# Shaping an antibody against the RNA chaperone Hfq

Target, bacterial Hfq: MVKTKINIQDQYLNNVRREKAQVSVRLVSGVDLEGSLKAFDNFCVVLKSGDTYHLLYKHAIESVRPFTPLKKFEAIYENF

Starting antibody Fv: VH: EVQLVQSGGGLVKPGGSLRLSCAASGITISNSYMSWVRQAPGKGLEWVSVINSLGSTYYADSVKGRFTISRDNSKNTLYLQMNSLRAEDTAVYYCARRRSPHTPPELEFYWGQGTLVTVSS VL: DIQMTQSPSSLSASVGDRVTITCRASQSIKGIFNWYQQKPGKAPKLLIYATKNLQSGVPSRFSGSGSETEFTLTISSLHPDDFATYYCQQYDASFRWTFGQGTKVEIK

In silico complex, binder last:
Amino acid sequence: MVKTKINIQDQYLNNVRREKAQVSVRLVSGVDLEGSLKAFDNFCVVLKSGDTYHLLYKHAIESVRPFTPLKKFEAIYENF
Amino acid sequence: EVQLVQSGGGLVKPGGSLRLSCAASGITISNSYMSWVRQAPGKGLEWVSVINSLGSTYYADSVKGRFTISRDNSKNTLYLQMNSLRAEDTAVYYCARRRSPHTPPELEFYWGQGTLVTVSS
Amino acid sequence: DIQMTQSPSSLSASVGDRVTITCRASQSIKGIFNWYQQKPGKAPKLLIYATKNLQSGVPSRFSGSGSETEFTLTISSLHPDDFATYYCQQYDASFRWTFGQGTKVEIK
């Protein structure tokens, strides 16, 4: 059993969406925007913040932090 | 040290208006989630309103359309404009700030000292 | 909207007693769940954040537990300073805060 290719970004964001986890997104501007991850692709993340859907460009995102730990992602991370 | 200092309360007749102020020091409120919470005499805490880091606002149903939360970044001050006041709006009003999940595990809510608003004939 | 109901609404207890306060949510909590202590004429003071973590300066006799719809604050041995009203609170990324109705702990 060999992990030949790991896309940590995709794994993390997929687990956020699958667990319906709420997250805080810190933008490079220093702003924290809280919401639910609705979609993402290679360049963008769609975050529902309150009643508003935001299209966030990934290069403007400093970090993503869940309100509570991601159960499945923590299991994967611990096997590194 | 973070401090939230409130002012602007008082006695007002039903249908009247008041503006509450909450001056912050030790933090920049433009990047913060700021809320108003009220407590009627002898009752529990009731969330009233929030303004987020981008300036979007949300309200409890009981005050929607009558109250407006805002902030003045140059004065680092949060406001609650209360219009069409009713007797049931009588309460101590607190401004409050919470830290984002990006802060260390020590999540502190900062609360103002409270401002009494009395709505009475 | 999430409703949170505390049990009991009030209780009388003596110094040294074990006190347990329960908060039940109408829906599974997906955000942050906290406990506050409030004394008359004062703003609420955070005791427990994120279900089980003691805020700095809070005595270890306070503990929190729970998940989903049921959360518990426990005071293992009541002290004179612990006579107060306790509130559960949750918030999430919808920005709305929800408080329980409070539990008043009185000296017997």
């Amino acid at each position: 059993m060999v992990k030949t290719k790991i896309n940590i970004q995709d794994q993390y964001l997929n687990n956020v969406r699958r667990e319906k986890a709420q997250v805080s997104v810190r933008l490079v501007s220093g702003v924290d925007l809280e919401g639910s991850l609705k979609a993402f692709d290679n360049f963008c993340v769609v975050l529902k913040s309150g009643d508003t859907y935001h299209l966030l460009y990934k290069h403007a995102i400093e970090s993503v932090r869940p309100f509570t730990p991601l159960k499945k992602f923590e299991a994967i991370y611990e096997n590194f | 040290e973070v401090q939230l200092v409130q002012s602007g309360g008082g006695l007002v007749k039903p249908g009247g208006s008041l503006r509450l102020s909450c001056a912050a020091s030790g933090i920049t409120i433009s990047n913060s989630y700021m809320s108003w919470v009220r407590q009627a005499p002898g009752k529990g805490l009731e969330w009233v309103s929030v303004i987020n880091s981008l300036g979007s606002t949300y309200y409890a149903d009981s005050v929607k359309g009558r109250f407006t939360i805002s902030r003045d970044n140059s004065k680092n001050t949060l406001y609650l404009q209360m219009n069409s006041l009713r007797a049931e709006d009588t309460a101590v009003y607190y401004c409050a700030r919470r830290r984002s999940p990006h802060t260390p595990p020590e999540l502190e809510f900062y609360w103002g000292q409270g401002t009494l608003v009395t709505v009475s004939s | 909207d999430i409703q949170m109901t505390q049990s009991p609404s009030s209780l009388s207890a003596s110094v040294g007693d074990r006190v347990t306060i329960t908060c039940r949510a109408s829906q599974s909590i997906k955000g942050i769940f906290n406990w506050y202590q409030q004394k008359p004429g004062k703003a609420p003071k955070l005791l427990i954040y994120a279900t089980k973590n003691l805020q700095s300066g809070v005595p270890s006799r306070f503990s929190g537990s729970g998940s989903e719809t049921e959360f518990t604050l426990t005071i293992s041995s009541l002290h004179p300073d612990d006579f107060a009203t306790y509130y559960c609170q949750q918030y999430d990324a919808s920005f709305r805060w929800t408080f329980g109705q409070g539990t008043k702990v009185e000296i017997k």

Antibody residues are marked HC (heavy chain) or LC (light chain) and numbered sequentially along each chain. Unmarked residues belong to Hfq.

The site lies mainly on Hfq's strands. The antibody's CDR-H3 loop reaches S24, D32, E34 and S63 to F67, while CDR-H2 meets V31 to L33, S49 and G50. The light chain touches Q22, E34, F67 and their neighbors.

Every structure and binding effect here is computed, not measured. Each round is built on and compared with the current lead, initially the starting antibody.

## Round 1: HC L54H

HC L54, in CDR-H2, packs against V31 and L33. Would histidine hurt the antibody's grip?

Prediction: No, binding should hold steady. Histidine keeps the L33 contact but loses V31, which suggests some tolerance here. The lead is unchanged.

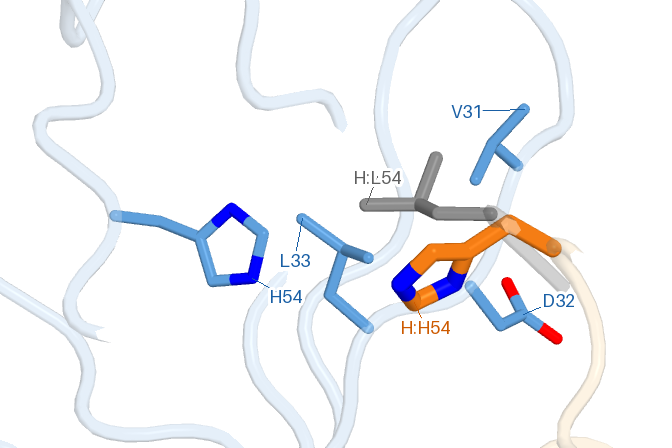
HC L54H near Hfq's V31, D32, L33 and H54, with the old side chain gray, the new one orange and target residues blue. Here and below, any dashes link polar atoms that lie close in one sampled model; the description keeps to bonds found in a majority of the models.

## Round 2: HC P101V

HC P101, in CDR-H3, rests against S24 and F67, and its backbone hydrogen-bonds to R65. With valine, does the antibody become less sticky?

Prediction: No, it becomes stickier, and this variant takes the lead. Valine keeps the F67 contact and makes a backbone hydrogen bond to E34. Unlike proline, it has a backbone NH to donate, which may explain the gain.

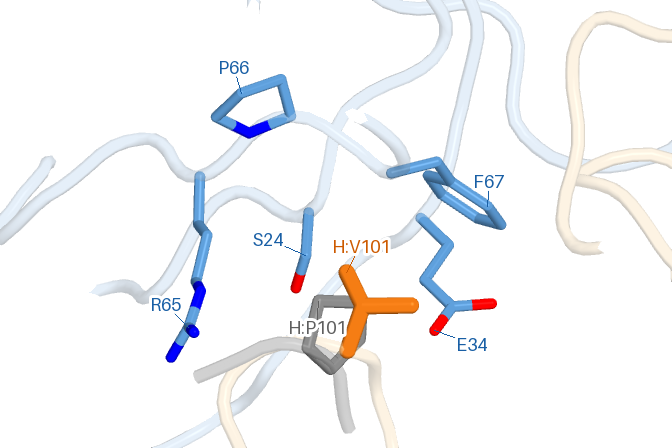
HC P101V with S24, E34, R65, P66 and F67.

## Round 3: HC H102Q

HC H102, in CDR-H3, hydrogen-bonds to S24 and S63 and packs among S24, V25, R26, D32 and R65. What affinity change is expected from glutamine?

Prediction: A decrease, so the lead stays. Glutamine preserves the hydrogen bonds and adds another, but loses V25. The flat ring probably fills this spot better than a flexible amide.

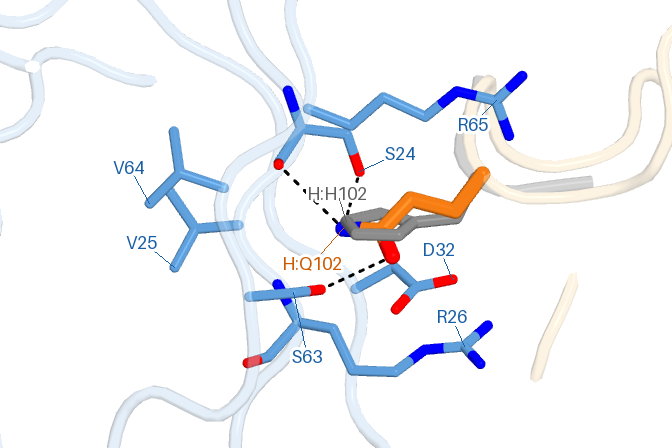
HC H102Q with S24, V25, R26, D32 and S63 to R65.

## Round 4: HC S100G and HC P104M

In CDR-H3, HC S100 hydrogen-bonds to D32, while HC P104 has no lasting contact with Hfq. Would these replacements weaken the hold?

Prediction: No, they would improve it, and both carry forward. Glycine gives up the D32 bond, while methionine's backbone bonds to R65. A freer loop may settle more comfortably, though neither replacement can be credited separately.

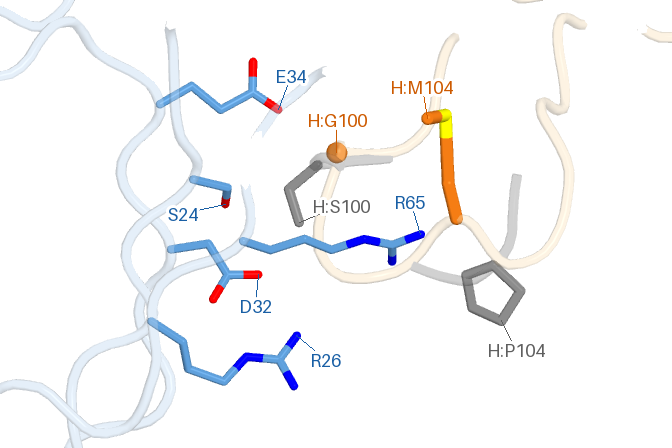
HC S100G and HC P104M with S24, R26, D32, E34 and R65.

## Round 5: HC G100Y

HC G100 only grazes E34. Does tyrosine make the antibody less sticky?

Prediction: Yes, less sticky, and glycine stays. Tyrosine packs against S24, E34, R65 and F67, but HC V101 loses S24 and HC Y58 loses D51. Its bulk may displace useful contacts.

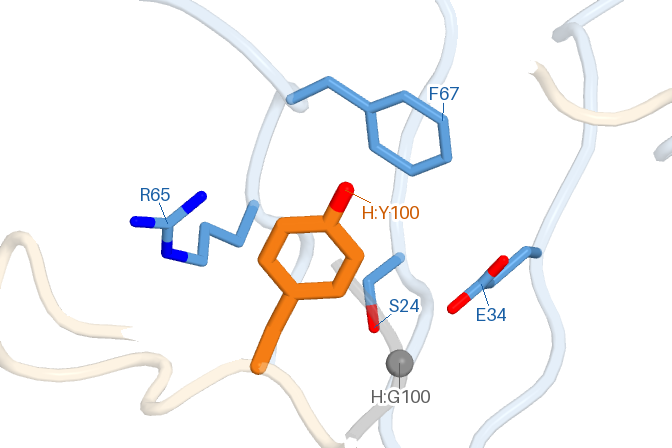
HC G100Y with S24, E34, R65 and F67, the old binder laid onto the new pose.

## Round 6: HC Y58S and LC I32L

HC Y58, in CDR-H2, lies against G50 and D51 and hydrogen-bonds to the D51 backbone. LC I32, in CDR-L1, touches F67. How is affinity expected to change?

Prediction: A large decrease, and neither is kept. Leucine still meets F67, but serine no longer holds Hfq. Losing tyrosine's reach is the likelier cause, though the pair is not separated.

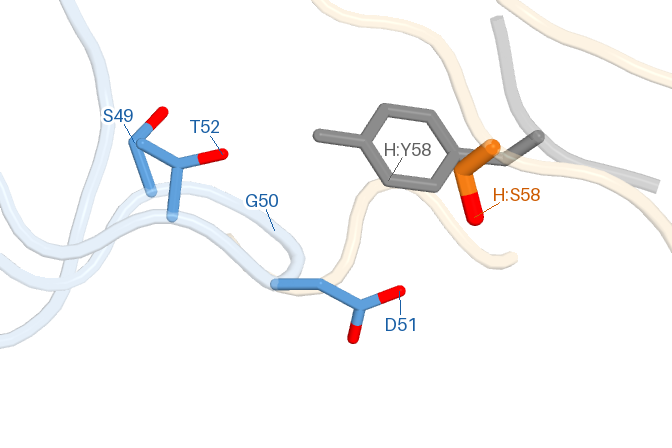
HC Y58S with S49, G50, D51 and T52.

## Round 7: HC H102L and LC G31N

HC H102 bonds to S24 and S63, while LC G31, in CDR-L1, skims Q22, F67 and T68. Would this pair hurt the grip?

Prediction: Yes, severely, so the lead stands. Asparagine bonds to Q22, but leucine makes no stable contact and the antibody shifts position. Leucine's inability to form side-chain hydrogen bonds probably contributes.

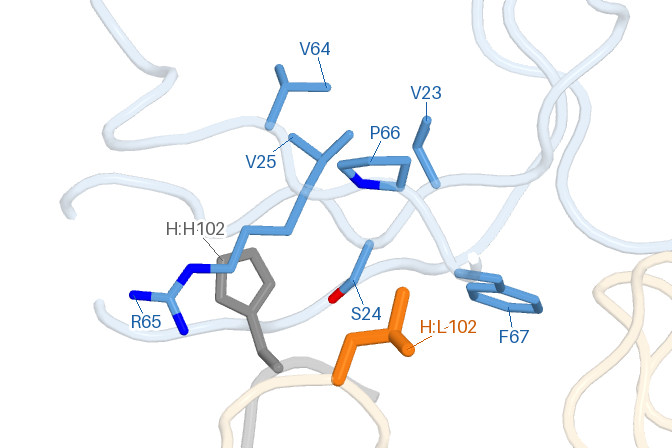
HC H102L with V23 to V25 and V64 to F67.

## Round 8: HC M104S and LC G31E

HC M104 bonds to R65 through its backbone, and LC G31 brushes Q22, F67 and T68. Does the antibody lose stickiness with these replacements?

Prediction: Yes, a great deal, and both are dropped. Glutamate packs against Q22, but the HC 104 bond to R65 disappears and HC V101 loses E34. Either replacement could be unsettling CDR-H3.

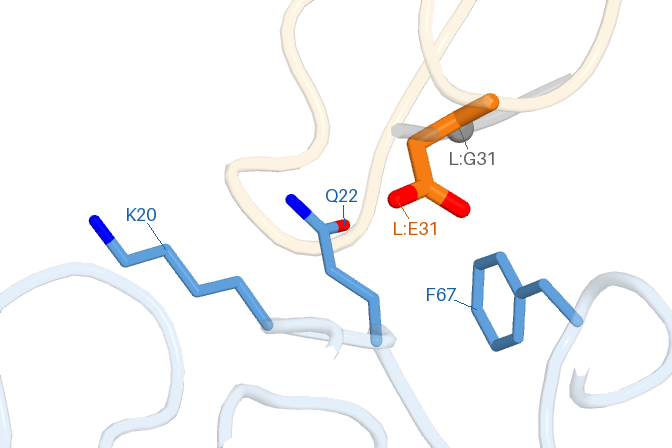
LC G31E with K20, Q22 and F67.

## Round 9: HC L54F and HC Y58H

HC L54 touches L33, and HC Y58 holds G50 and D51. What is the expected effect on affinity?

Prediction: A large decrease, leaving the lead in place. Phenylalanine spreads across L27, V31, L33 and Hfq's own H54, while histidine scarcely reaches G50. The extra packing may fail to offset losing tyrosine, or may itself crowd the site.

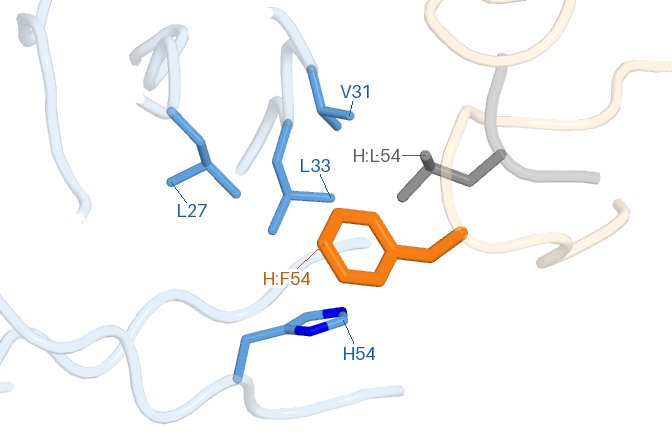
HC L54F with Hfq's L27, V31, L33 and H54.

## Round 10: HC R98H

HC R98, in CDR-H3, forms a salt bridge with E34. Would histidine loosen the grip?

Prediction: Yes, greatly, so arginine remains. Histidine makes no lasting contact. Shorter and mostly uncharged, it is presumably a poor partner for the glutamate.

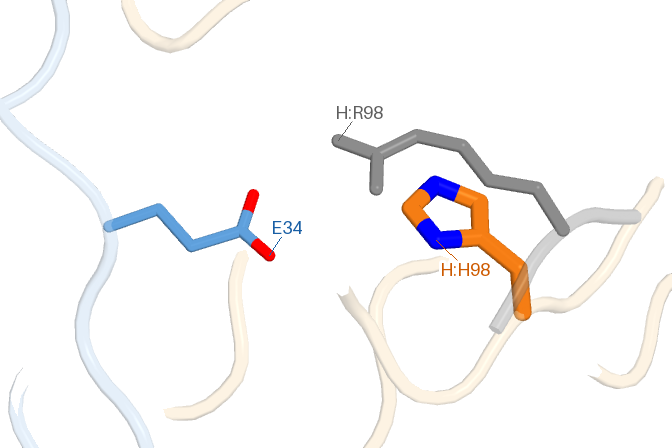
HC R98H with E34.

## Round 11: HC S53N

HC S53, in CDR-H2, now only brushes D32. Is the asparagine variant less sticky?

Prediction: No, it is stickier and becomes the current lead. Asparagine hydrogen-bonds to the D32 backbone. Its longer reach seems to restore a bond that serine lost in round 4.

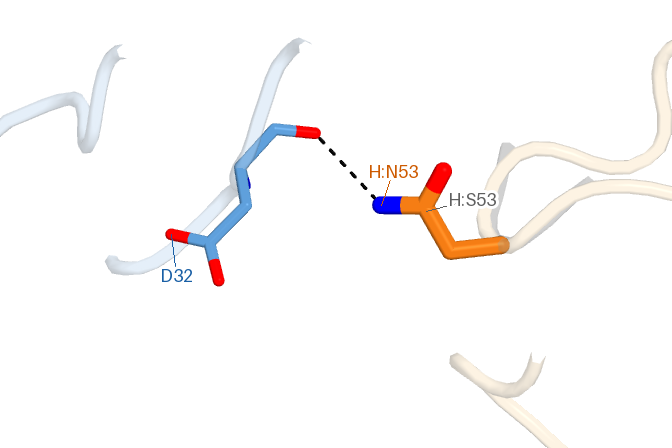
HC S53N with D32.

## Round 12: HC L54H and LC I32V

HC L54 rests on L33, and LC I32 on F67. What should happen to affinity?

Prediction: A decrease, and neither carries forward. Both contacts survive, and histidine adds a bond to the D32 backbone. HC L54H was neutral in an earlier design, so the smaller valine is the suspect, although the contacts show no clear cause.

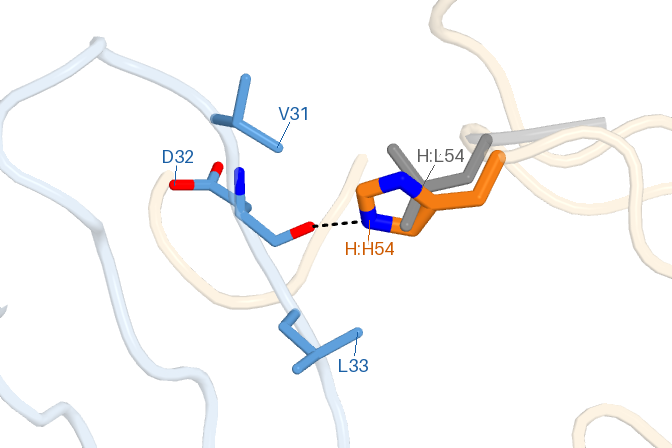
HC L54H with V31, D32 and L33.

## Round 13: HC P105R and LC G31D

HC P105, in CDR-H3, grazes R65, and LC G31 sits lightly by Q22, F67 and T68. Would these replacements hurt binding?

Prediction: Yes, sharply, and the lead holds. Arginine finds no partner on Hfq. Aspartate bonds to Q22, but neighboring LC K30 loses E19 and Q22. Either loop could be responsible.

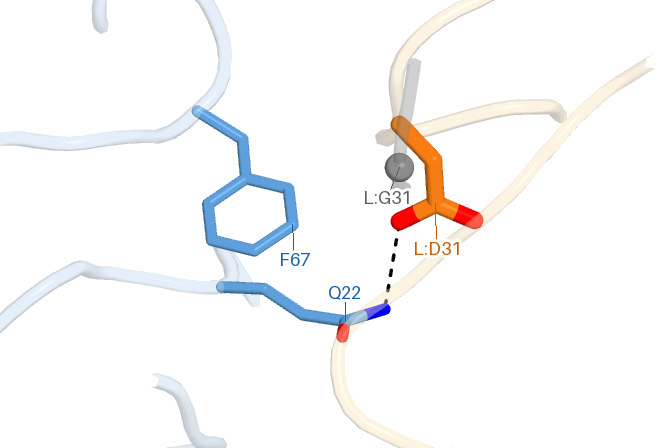
LC G31D with Q22 and F67.

## Round 14: LC G31N

LC G31 makes only glancing contact with Q22, F67 and T68. Does asparagine alone reduce stickiness?

Prediction: Yes, it does, so glycine is retained. Asparagine bonds to Q22, while LC K30 loses E19, K20 and Q22. Glycine may give the loop the room or shape needed to position that lysine.

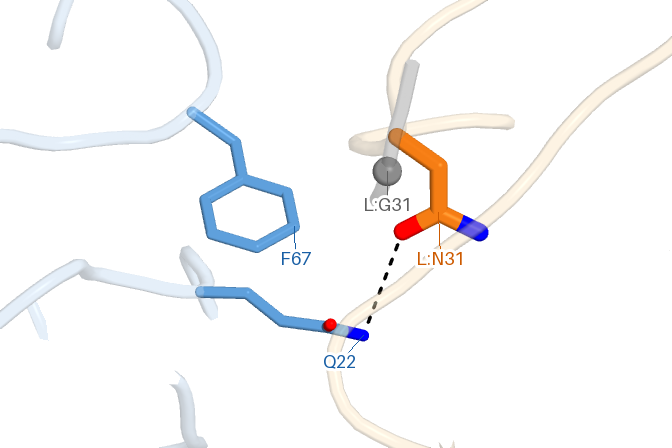
LC G31N with Q22 and F67.

## Round 15: HC M104R and LC G31T

HC M104 has its backbone bond to R65, and LC G31 skims Q22, F67 and T68. What affinity change is expected?

Prediction: A decrease, with the lead unchanged. Arginine loses the R65 bond, perhaps through charge repulsion. Threonine only grazes T68, and LC K30 leaves K20 and Q22. Both replacements may contribute.

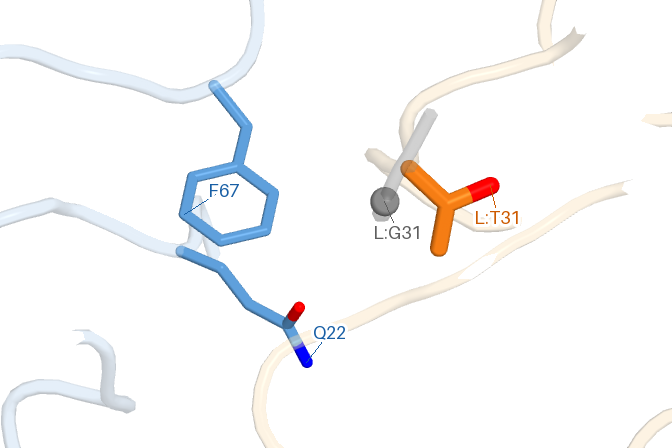
LC G31T with Q22 and F67.

## Round 16: LC K30R and LC R96P

LC K30, in CDR-L1, bonds to the E19 backbone and packs against K20 and Q22. LC R96, in CDR-L3, has no stable contact with Hfq. Would this pair harm the grip?

Prediction: Yes, considerably, and both are discarded. The new arginine keeps the packing but loses the E19 bond. Proline stays off the target but may distort CDR-L3, since LC A93 loses its packing against Q22.

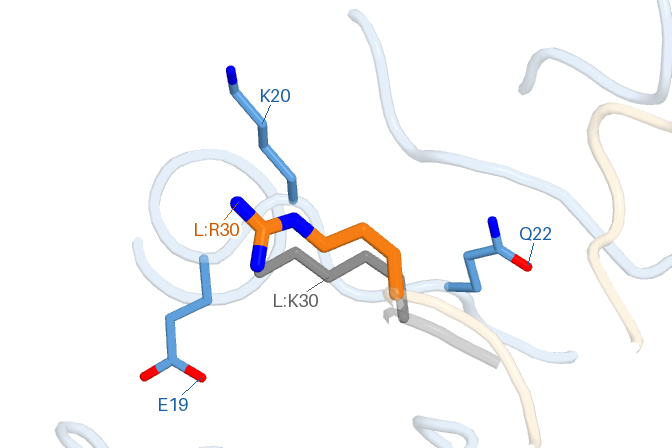
LC K30R with E19, K20 and Q22.

## Round 17: LC R96H

LC R96 does not steadily engage Hfq. With histidine, does the antibody become less sticky?

Prediction: No, about equally sticky, and the lead stays. Histidine makes no lasting contact either, which probably explains the tolerance.

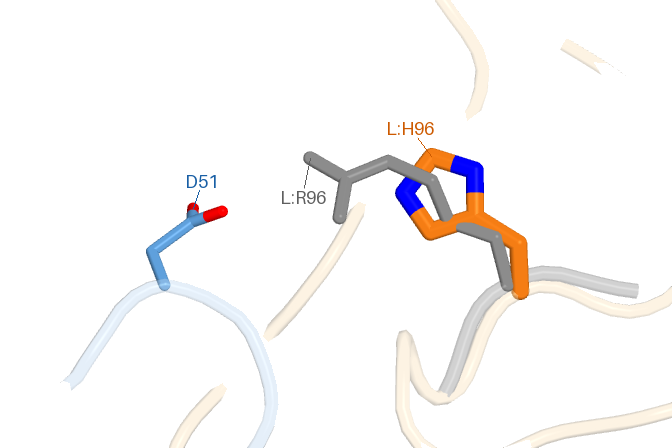
LC R96H with D51.

## The final design

The best design comes from round 11 and carries HC S53N, S100G, P101V and P104M. It is predicted to bind far better than the starting antibody, and its interface is modelled with confidence.

Final sequence: VH: EVQLVQSGGGLVKPGGSLRLSCAASGITISNSYMSWVRQAPGKGLEWVSVINNLGSTYYADSVKGRFTISRDNSKNTLYLQMNSLRAEDTAVYYCARRRGVHTMPELEFYWGQGTLVTVSS VL: DIQMTQSPSSLSASVGDRVTITCRASQSIKGIFNWYQQKPGKAPKLLIYATKNLQSGVPSRFSGSGSETEFTLTISSLHPDDFATYYCQQYDASFRWTFGQGTKVEIK

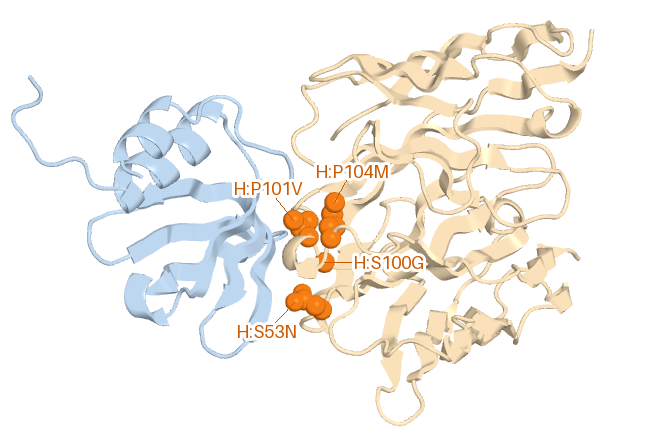
The final complex, with Hfq pale blue, the antibody pale orange and side chains that differ from the start as orange spheres.

## What Hfq wants from a binder

The predictions favor an interface centered on CDR-H3: a long, positive arginine at HC 98 for E34, valine at HC 101 against F67 with its backbone bonding to E34, and histidine at HC 102 to pack and bond at S24 and S63. Glycine at HC 100 and methionine at HC 104 are favored as a pair.

Around this center, they favor asparagine at HC 53 for the D32 backbone and, less certainly, tyrosine at HC 58 over G50 and D51 and isoleucine at LC 32 against F67. Glycine at LC 31 appears to keep LC K30 near E19, K20 and Q22. HC 54 and LC 96 can each tolerate histidine.

They argue against bulk at HC 100, side chains at LC 31, and giving up HC R98 or HC H102. On this surface, a new contact can cost its neighbors more than it adds.